User: The target is a molybdopterin dinucleotide-binding domain-containing protein from Gemmatimonadaceae.

Target sequence: MSPLYKRPQSARPMRVAHFQATRLSDPERGPQVRINADEAKQRMLEDGELVIVEGPRRQQLATLLIDDTLKRGDVAVRDVAGVAPSEIVYILKPDLDAPPEVGRFV

Starting nanobody sequence: QVQLQESGGGLVQPGGSLRLSCAASGSTGRILAMGWYRQPPGKQREWVATILVNGIPFYADSVKGRFAISRDNAKNTVYLQMNDLKPEDTAVYYCNARNSKSNSWGQGTQVTVSS

Backbone model:
Amino acid sequence: MSPLYKRPQSARPMRVAHFQATRLSDPERGPQVRINADEAKQRMLEDGELVIVEGPRRQQLATLLIDDTLKRGDVAVRDVAGVAPSEIVYILKPDLDAPPEVGRFV
Amino acid sequence: QVQLQESGGGLVQPGGSLRLSCAASGSTGRILAMGWYRQPPGKQREWVATILVNGIPFYADSVKGRFAISRDNAKNTVYLQMNDLKPEDTAVYYCNARNSKSNSWGQGTQVTVSS
Repeated sequence: MSPLYKRPQSARPMRVAHFQATRLSDPERGPQVRINADEAKQRMLEDGELVIVEGPRRQQLATLLIDDTLKRGDVAVRDVAGVAPSEIVYILKPDLDAPPEVGRFV
Repeated sequence: QVQLQESGGGLVQPGGSLRLSCAASGSTGRILAMGWYRQPPGKQREWVATILVNGIPFYADSVKGRFAISRDNAKNTVYLQMNDLKPEDTAVYYCNARNSKSNSWGQGTQVTVSS
């Protein structure tokens, strides 16, 4: 299956430094990624924005939060399917003005 | 000030289908994402599906293959086709819409899957 978004050649990798899979009892759930402000700025991403997380096996939508407790190159993930601790991922700004290249993803 | 109105909830037998709708009105601007969350009885709200303004959908693993999200951008309306419904799908389903400035929620519609 082809990914929904083609990763640009200039995309910079990030390492999953923290991983959380929430339980039904947790007060806040859903796909979220956190990166520091410098990493967000390099990718032209803003706090609260929806982003694509491309892991080794799939792409997933998540809400971006800026968290300056994280080191450059690190990403913290919550409820992002298809990634595991220490794996390499890409955090991408979605191209919301272009039609998808793949007509059916799910 | 975005107002969201859900519809389409109800009582259905296991294996059945329902289609939820949610229309956005008010000062909407360009709605970048619309989606659905659900809150099962006695549990916390969980994400179900989201569709971006360009039509790209995303699903929670628990519903992938059974639910289909779509949107009509001209009407600022999102739909959730729910097939092969199971008792664990019983929840209040909430519509969500995001524009550049706000993250808005509907009042919810009850879906009950019971024999």

However plausible, the structures and binding effects here are computed, not measured.

The first trial is Phe58Ile in the binder, numbering each chain sequentially. Does the binder become less sticky toward the target?

Model: Yes, it is predicted to be less sticky. Phe58, in CDR2, rests against target Leu4, Ile52, Gln60 and Leu61, while the variant has no reliable pose. Isoleucine is also hydrophobic, but probably cannot cover this patch as a broad, flat ring does.

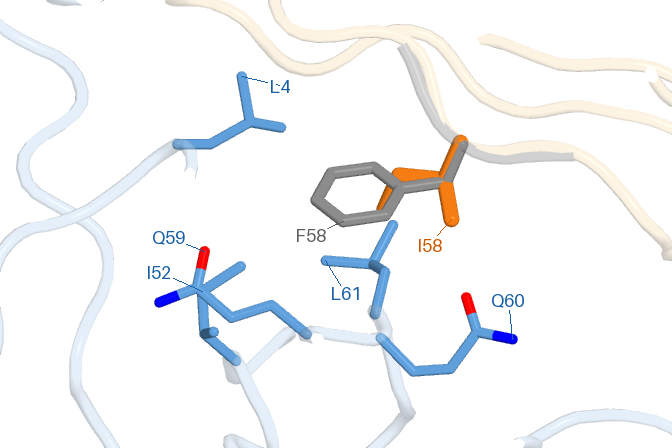
Phe58Ile laid onto the earlier pose, with the old side chain gray, the new one orange and target residues, including Ile52, Gln60 and Leu61, blue. Throughout, dashed lines are the polar contacts of just the one model drawn; the text goes by what most predictions agree on, which may be fewer bonds.

User: Can you tell me whether Leu52Gly damages the interface?

Model: Yes, predicted binding suffers. Leu52, also in CDR2, touches target Leu61 and Leu96, and with glycine the binder's placement becomes uncertain. Removing the side chain plausibly leaves a gap between those leucines and loosens the loop.

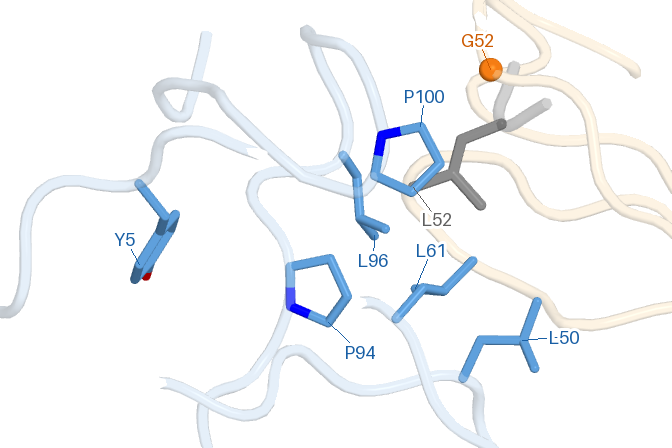
Leu52Gly near target Leu61, Pro94 and Leu96.

User: True or false: Phe58Val would outperform the running best in binding the target.

Model: False, it is expected to underperform. No dependable pose emerges. Valine is smaller even than isoleucine, so it probably also fails to span the surface around target Ile52 and Leu61.

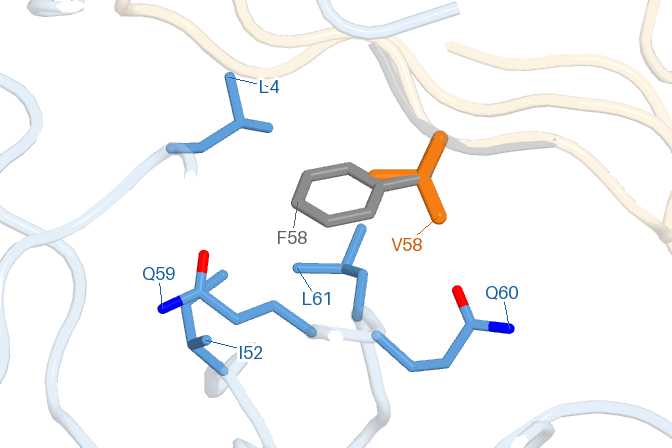
Phe58Val laid onto the earlier pose, beside target Ile52, Gln60 and Leu61.

User: If the running best acquires Leu52Trp, which direction does binding move?

Model: Downward, by prediction. Leucine's fit against target Leu61 and Leu96 gives way to an uncertain arrangement. Tryptophan may be too bulky, which, alongside the glycine result, suggests a site suited to a medium-sized hydrophobic residue.

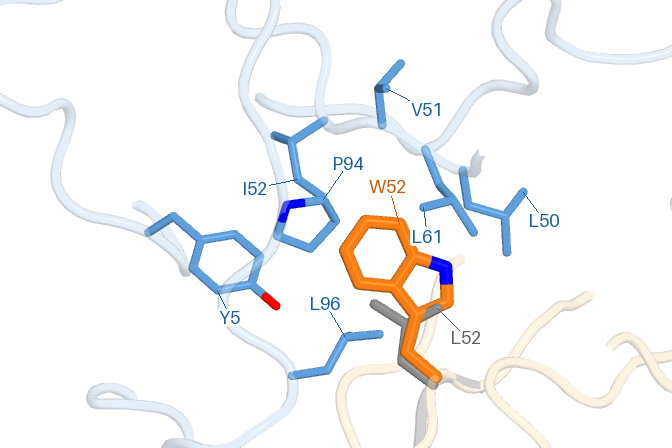
Leu52Trp laid onto the earlier pose, near target Leu61, Pro94 and Leu96.

User: Do Val53Ala and Phe58Val together reduce the binder's affinity?

Model: Yes, they reduce the predicted affinity. Val53, in CDR2, leans on target Leu96, and once both it and Phe58 are trimmed, no convincing complex forms. Phe58Val is unfavorable alone, so alanine's own effect is unclear. The starting design remains the running best.

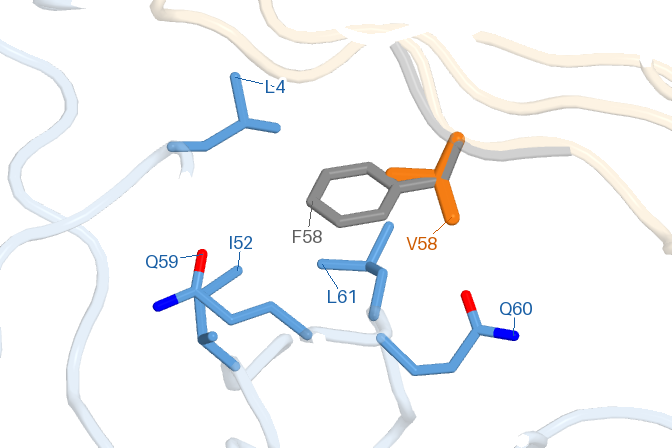
Phe58Val from the paired replacements, laid onto the earlier pose near target Ile52 and Leu61.

User: With Ile31Val and Ser100Gly, does the binder become less sticky?

Model: No, it is predicted to become stickier, and both replacements enter the running best. Neither position 31 in CDR1 nor position 100 in CDR3 holds a steady target contact before or after, but the pose shifts.

Binder Lys101 gains a salt bridge to target Glu46, and the backbone of binder Tyr59 hydrogen-bonds to target Gln60. Binder Arg98 moves its hydrogen bond from target Thr63 to the Gly48 backbone. Meanwhile, binder Arg30 loses its salt bridge to target Asp97, and Phe58 leaves target Leu4. Glycine's flexibility may let CDR3 settle differently, though this trial cannot separate the two replacements.

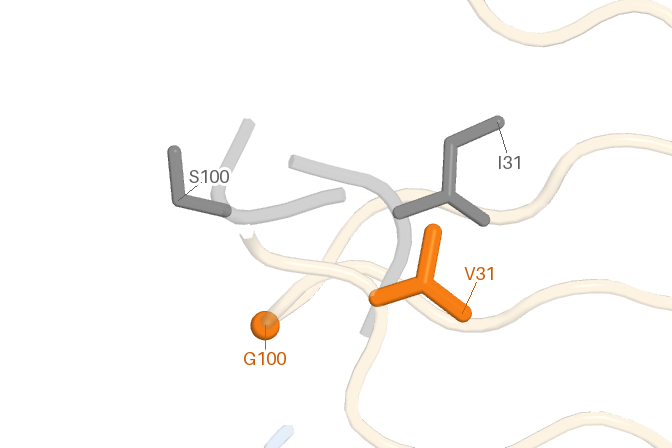
Ser100Gly and Ile31Val, with no target residue near enough to draw.

User: Would Phe58Leu damage the interface?

Model: Yes, predicted binding suffers badly. In the running best, the ring lies along target Gln59, Gln60 and Leu61, whereas leucine yields no trustworthy pose. Hydrophobicity alone again seems insufficient.

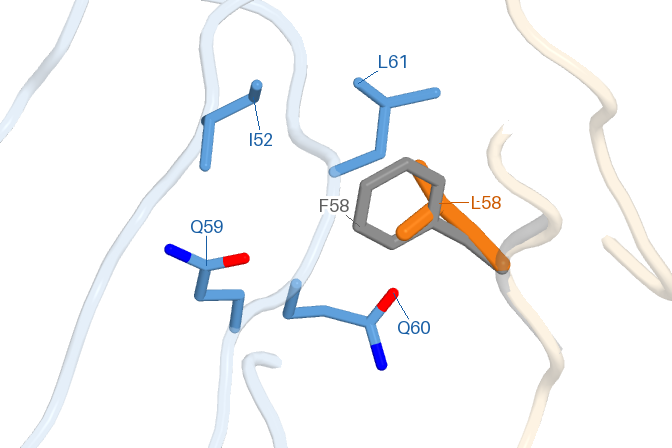
Phe58Leu laid onto the earlier pose, beside target Gln59, Gln60 and Leu61.

User: True or false: Leu32Thr would outperform the running best.

Model: True, it is predicted to bind better, and it is carried forward. This CDR1 position touches target Leu96 both before and after, and the pose shifts. Threonine is smaller and more polar but retains a methyl group for packing. The contacts do not explain the gain.

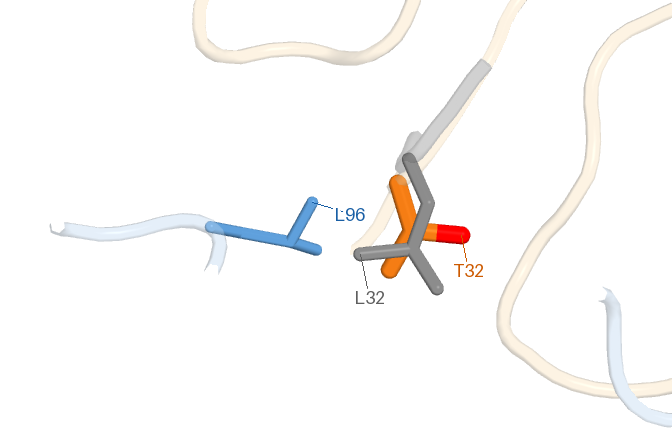
Leu32Thr beside target Leu96.

User: Suppose the running best acquires Thr50Phe and Tyr59Asp. Which way does binding move?

Model: Downward, the predictions say. In CDR2, Phe50 keeps threonine's contact with target Leu61 and adds target Leu50, while position 59 only grazes target Arg58 and Gln60 either way. Binder Trp47 also reaches Leu61, but binder Thr32 and Leu52 both lose target Leu96. That loss may outweigh the added packing, although neither replacement can be blamed alone.

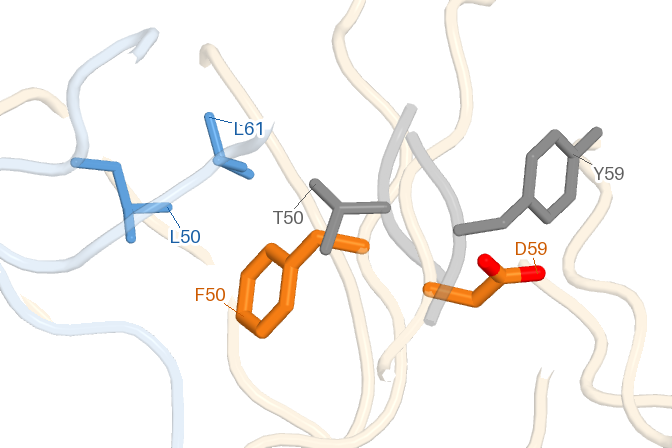
Thr50Phe and Tyr59Asp with target Leu50 and Leu61.

User: Does Phe58Ile reduce affinity in the current running best?

Model: Yes, computed affinity falls sharply. Phenylalanine covers target Ile52, Gln59, Gln60 and Leu61, and isoleucine again leaves the pose unresolved. The apparent need for a ring persists despite the shifts in pose.

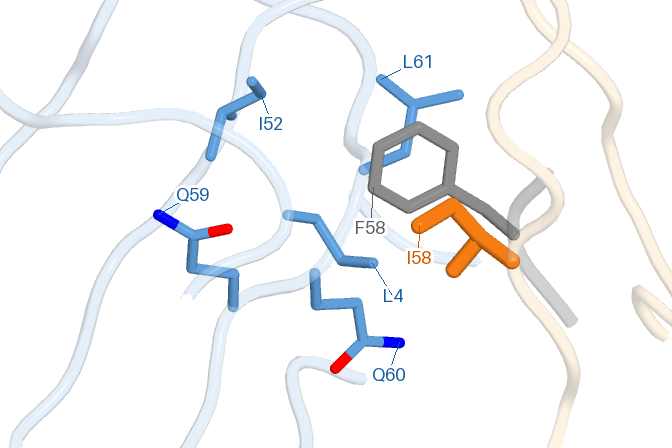
Phe58Ile with target Ile52, Gln59, Gln60 and Leu61.

User: With Ile56Phe, does the binder become less sticky?

Model: Yes, it is modelled as less sticky. Ile56, in CDR2, nestles against target Leu4, Tyr5 and Pro100. Phe56 instead meets target Arg29, Gly30 and Pro31 in a different pose, perhaps because the ring fits poorly in the original spot.

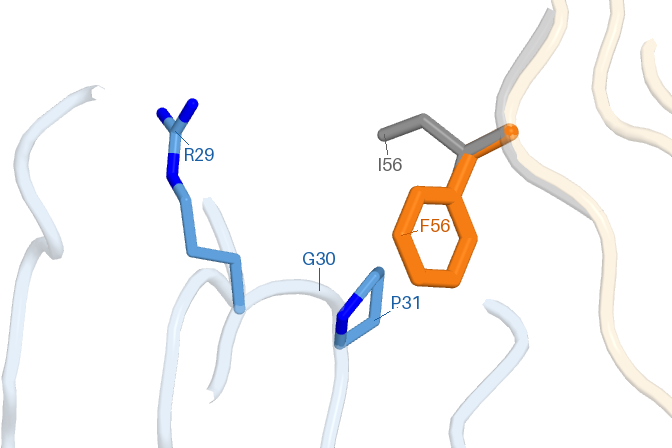
Ile56Phe with the old binder laid onto the new pose, near target Arg29, Gly30 and Pro31.

User: Can you tell me whether Arg98Met damages the interface?

Model: Yes, predicted binding suffers greatly. Arg98, in CDR3, lies against target Leu50 and hydrogen-bonds to the target's Gly48 backbone, while the variant cannot be placed reliably. Methionine resembles arginine's nonpolar stem but cannot donate that bond, suggesting that the charged tip matters.

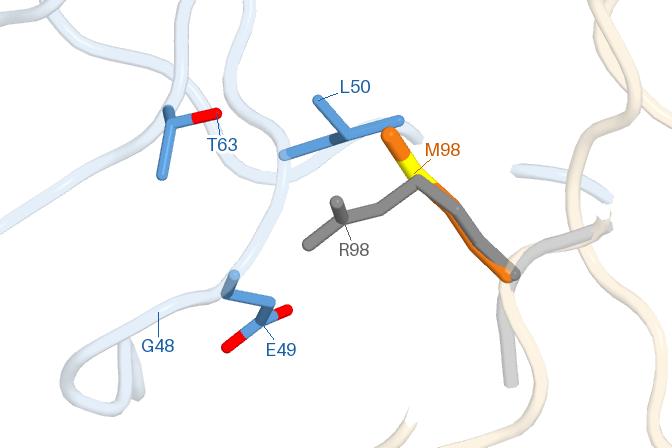
Arg98Met laid onto the earlier pose, near target Gly48 and Leu50.

User: True or false: Val53Tyr with Arg98Trp would outperform the running best.

Model: False, it is expected to underperform by a wide margin. Large rings replace the valine touching target Leu96 and the arginine engaging target Gly48 and Leu50, and no clear pose results. Losing arginine may be enough, given the methionine trial, but tyrosine could contribute.

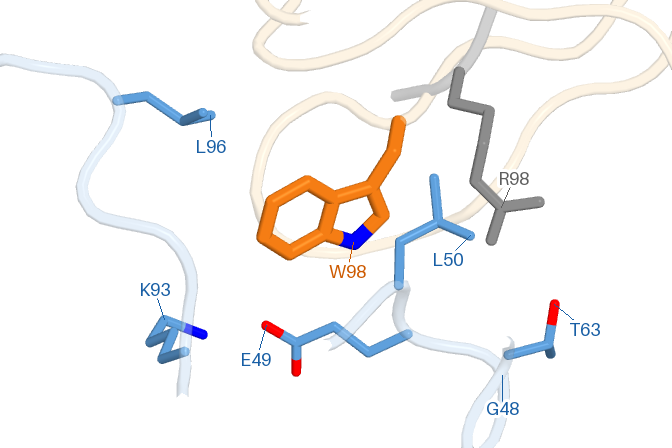
Arg98Trp near target Gly48, Leu50 and Thr63.

User: If the running best acquires Val53Ser, where does binding go?

Model: Strongly upward, by prediction, making this the new running best. Serine only brushes target Leu96, where valine sits snugly, and the pose shifts. In the binder's framework, Tyr37 now meets target Glu28, while Gln44 hydrogen-bonds to the target's Arg23 backbone and rests on its Arg29. Binder Trp47 and Phe58 lose contact with target Gln60 and Gln59, respectively. A small polar residue may free the binder to engage the target elsewhere.

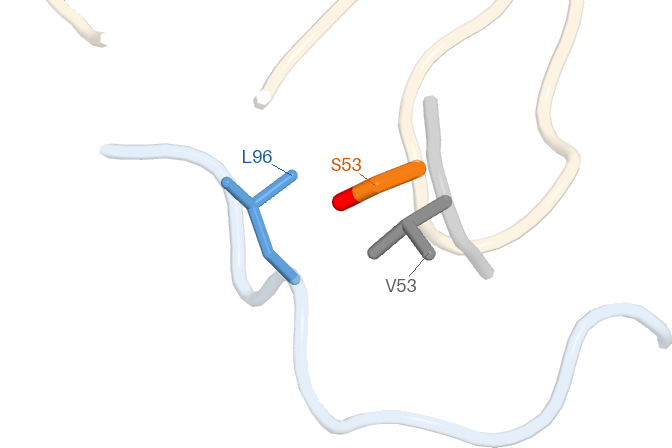
Val53Ser beside target Leu96.

User: Do Leu52Glu and Gly100Ser together reduce affinity?

Model: Yes, predicted affinity drops steeply, with no credible pose. Leu52 sits among target Leu61, Pro94 and Leu96, where burying a charge should be costly. Gly100 only skims target Gly48 and Glu49, but restoring serine could alter CDR3, so the blame remains undivided.

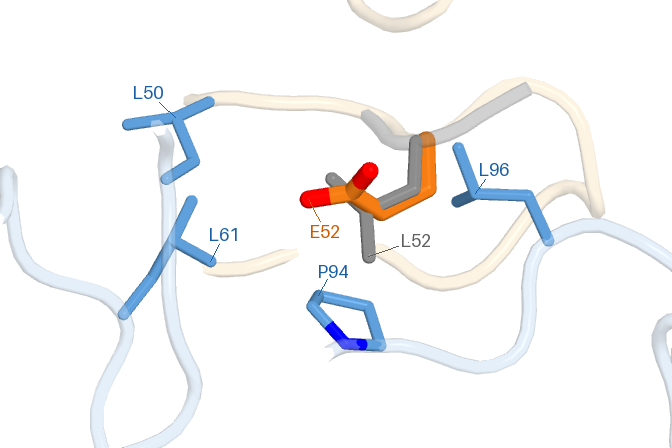
Leu52Glu laid onto the earlier pose, near target Leu61, Pro94 and Leu96.

User: With Gly100Asp, does the binder become less sticky?

Model: No, it is predicted to be about equally sticky, and the running best keeps glycine. The faint contact with target Gly48 and Glu49 gives way to no steady contact, consistent with a position at the interface's edge.

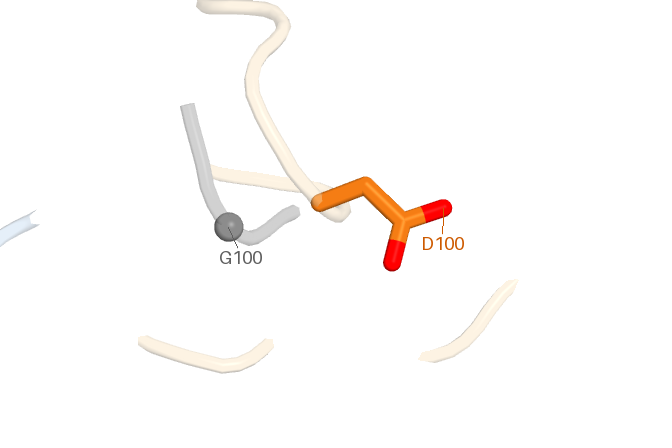
Gly100Asp, with no target residue near enough to draw.

User: Which design is best overall, and what does this target want from a binder?

Model: The best carries Ile31Val, Leu32Thr, Val53Ser and Ser100Gly. It is predicted to bind far better than the start, with a confidently modelled interface.

Final sequence: QVQLQESGGGLVQPGGSLRLSCAASGSTGRVTAMGWYRQPPGKQREWVATILSNGIPFYADSVKGRFAISRDNAKNTVYLQMNDLKPEDTAVYYCNARNGKSNSWGQGTQVTVSS

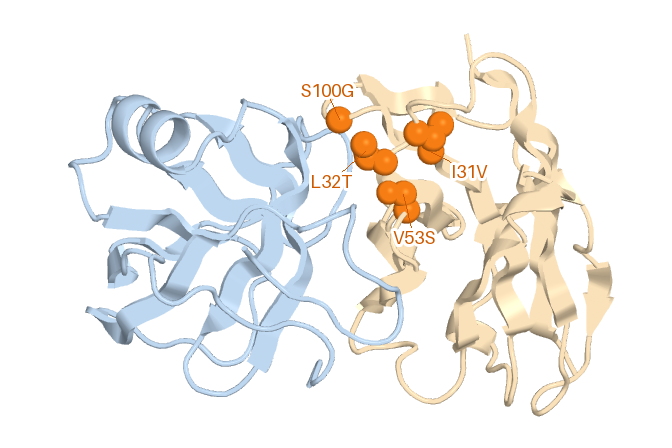
The final complex, with the target pale blue, the binder pale orange and side chains that differ from the start as orange spheres.

The predictions favor a hydrophobic center in CDR2: the flat ring of Phe58 on target Ile52, Gln60 and Leu61, and the medium-sized Leu52 against target Leu61, Pro94 and Leu96. They also favor Arg98, which combines packing on target Leu50 with a hydrogen bond to the Gly48 backbone.

Around this center, binder Asp61 and Lys101 form salt bridges with target Arg58 and Glu46, respectively, and binder Asn54 hydrogen-bonds to the target's Asp95 backbone. Framework residues Tyr37, Gln44, Arg45 and Trp47 hold the target loop from Arg23 to Pro31. No trial tests these supporting residues directly.

Near target Leu96, the predictions prefer small polar residues at binder positions 32 and 53, while position 100 tolerates glycine or aspartate. They argue against aliphatic replacements for Phe58, glycine or tryptophan at 52, phenylalanine at 56 and removing Arg98. A charge at 52 and a ring at 50 also look unfavorable, though that evidence comes only from paired replacements.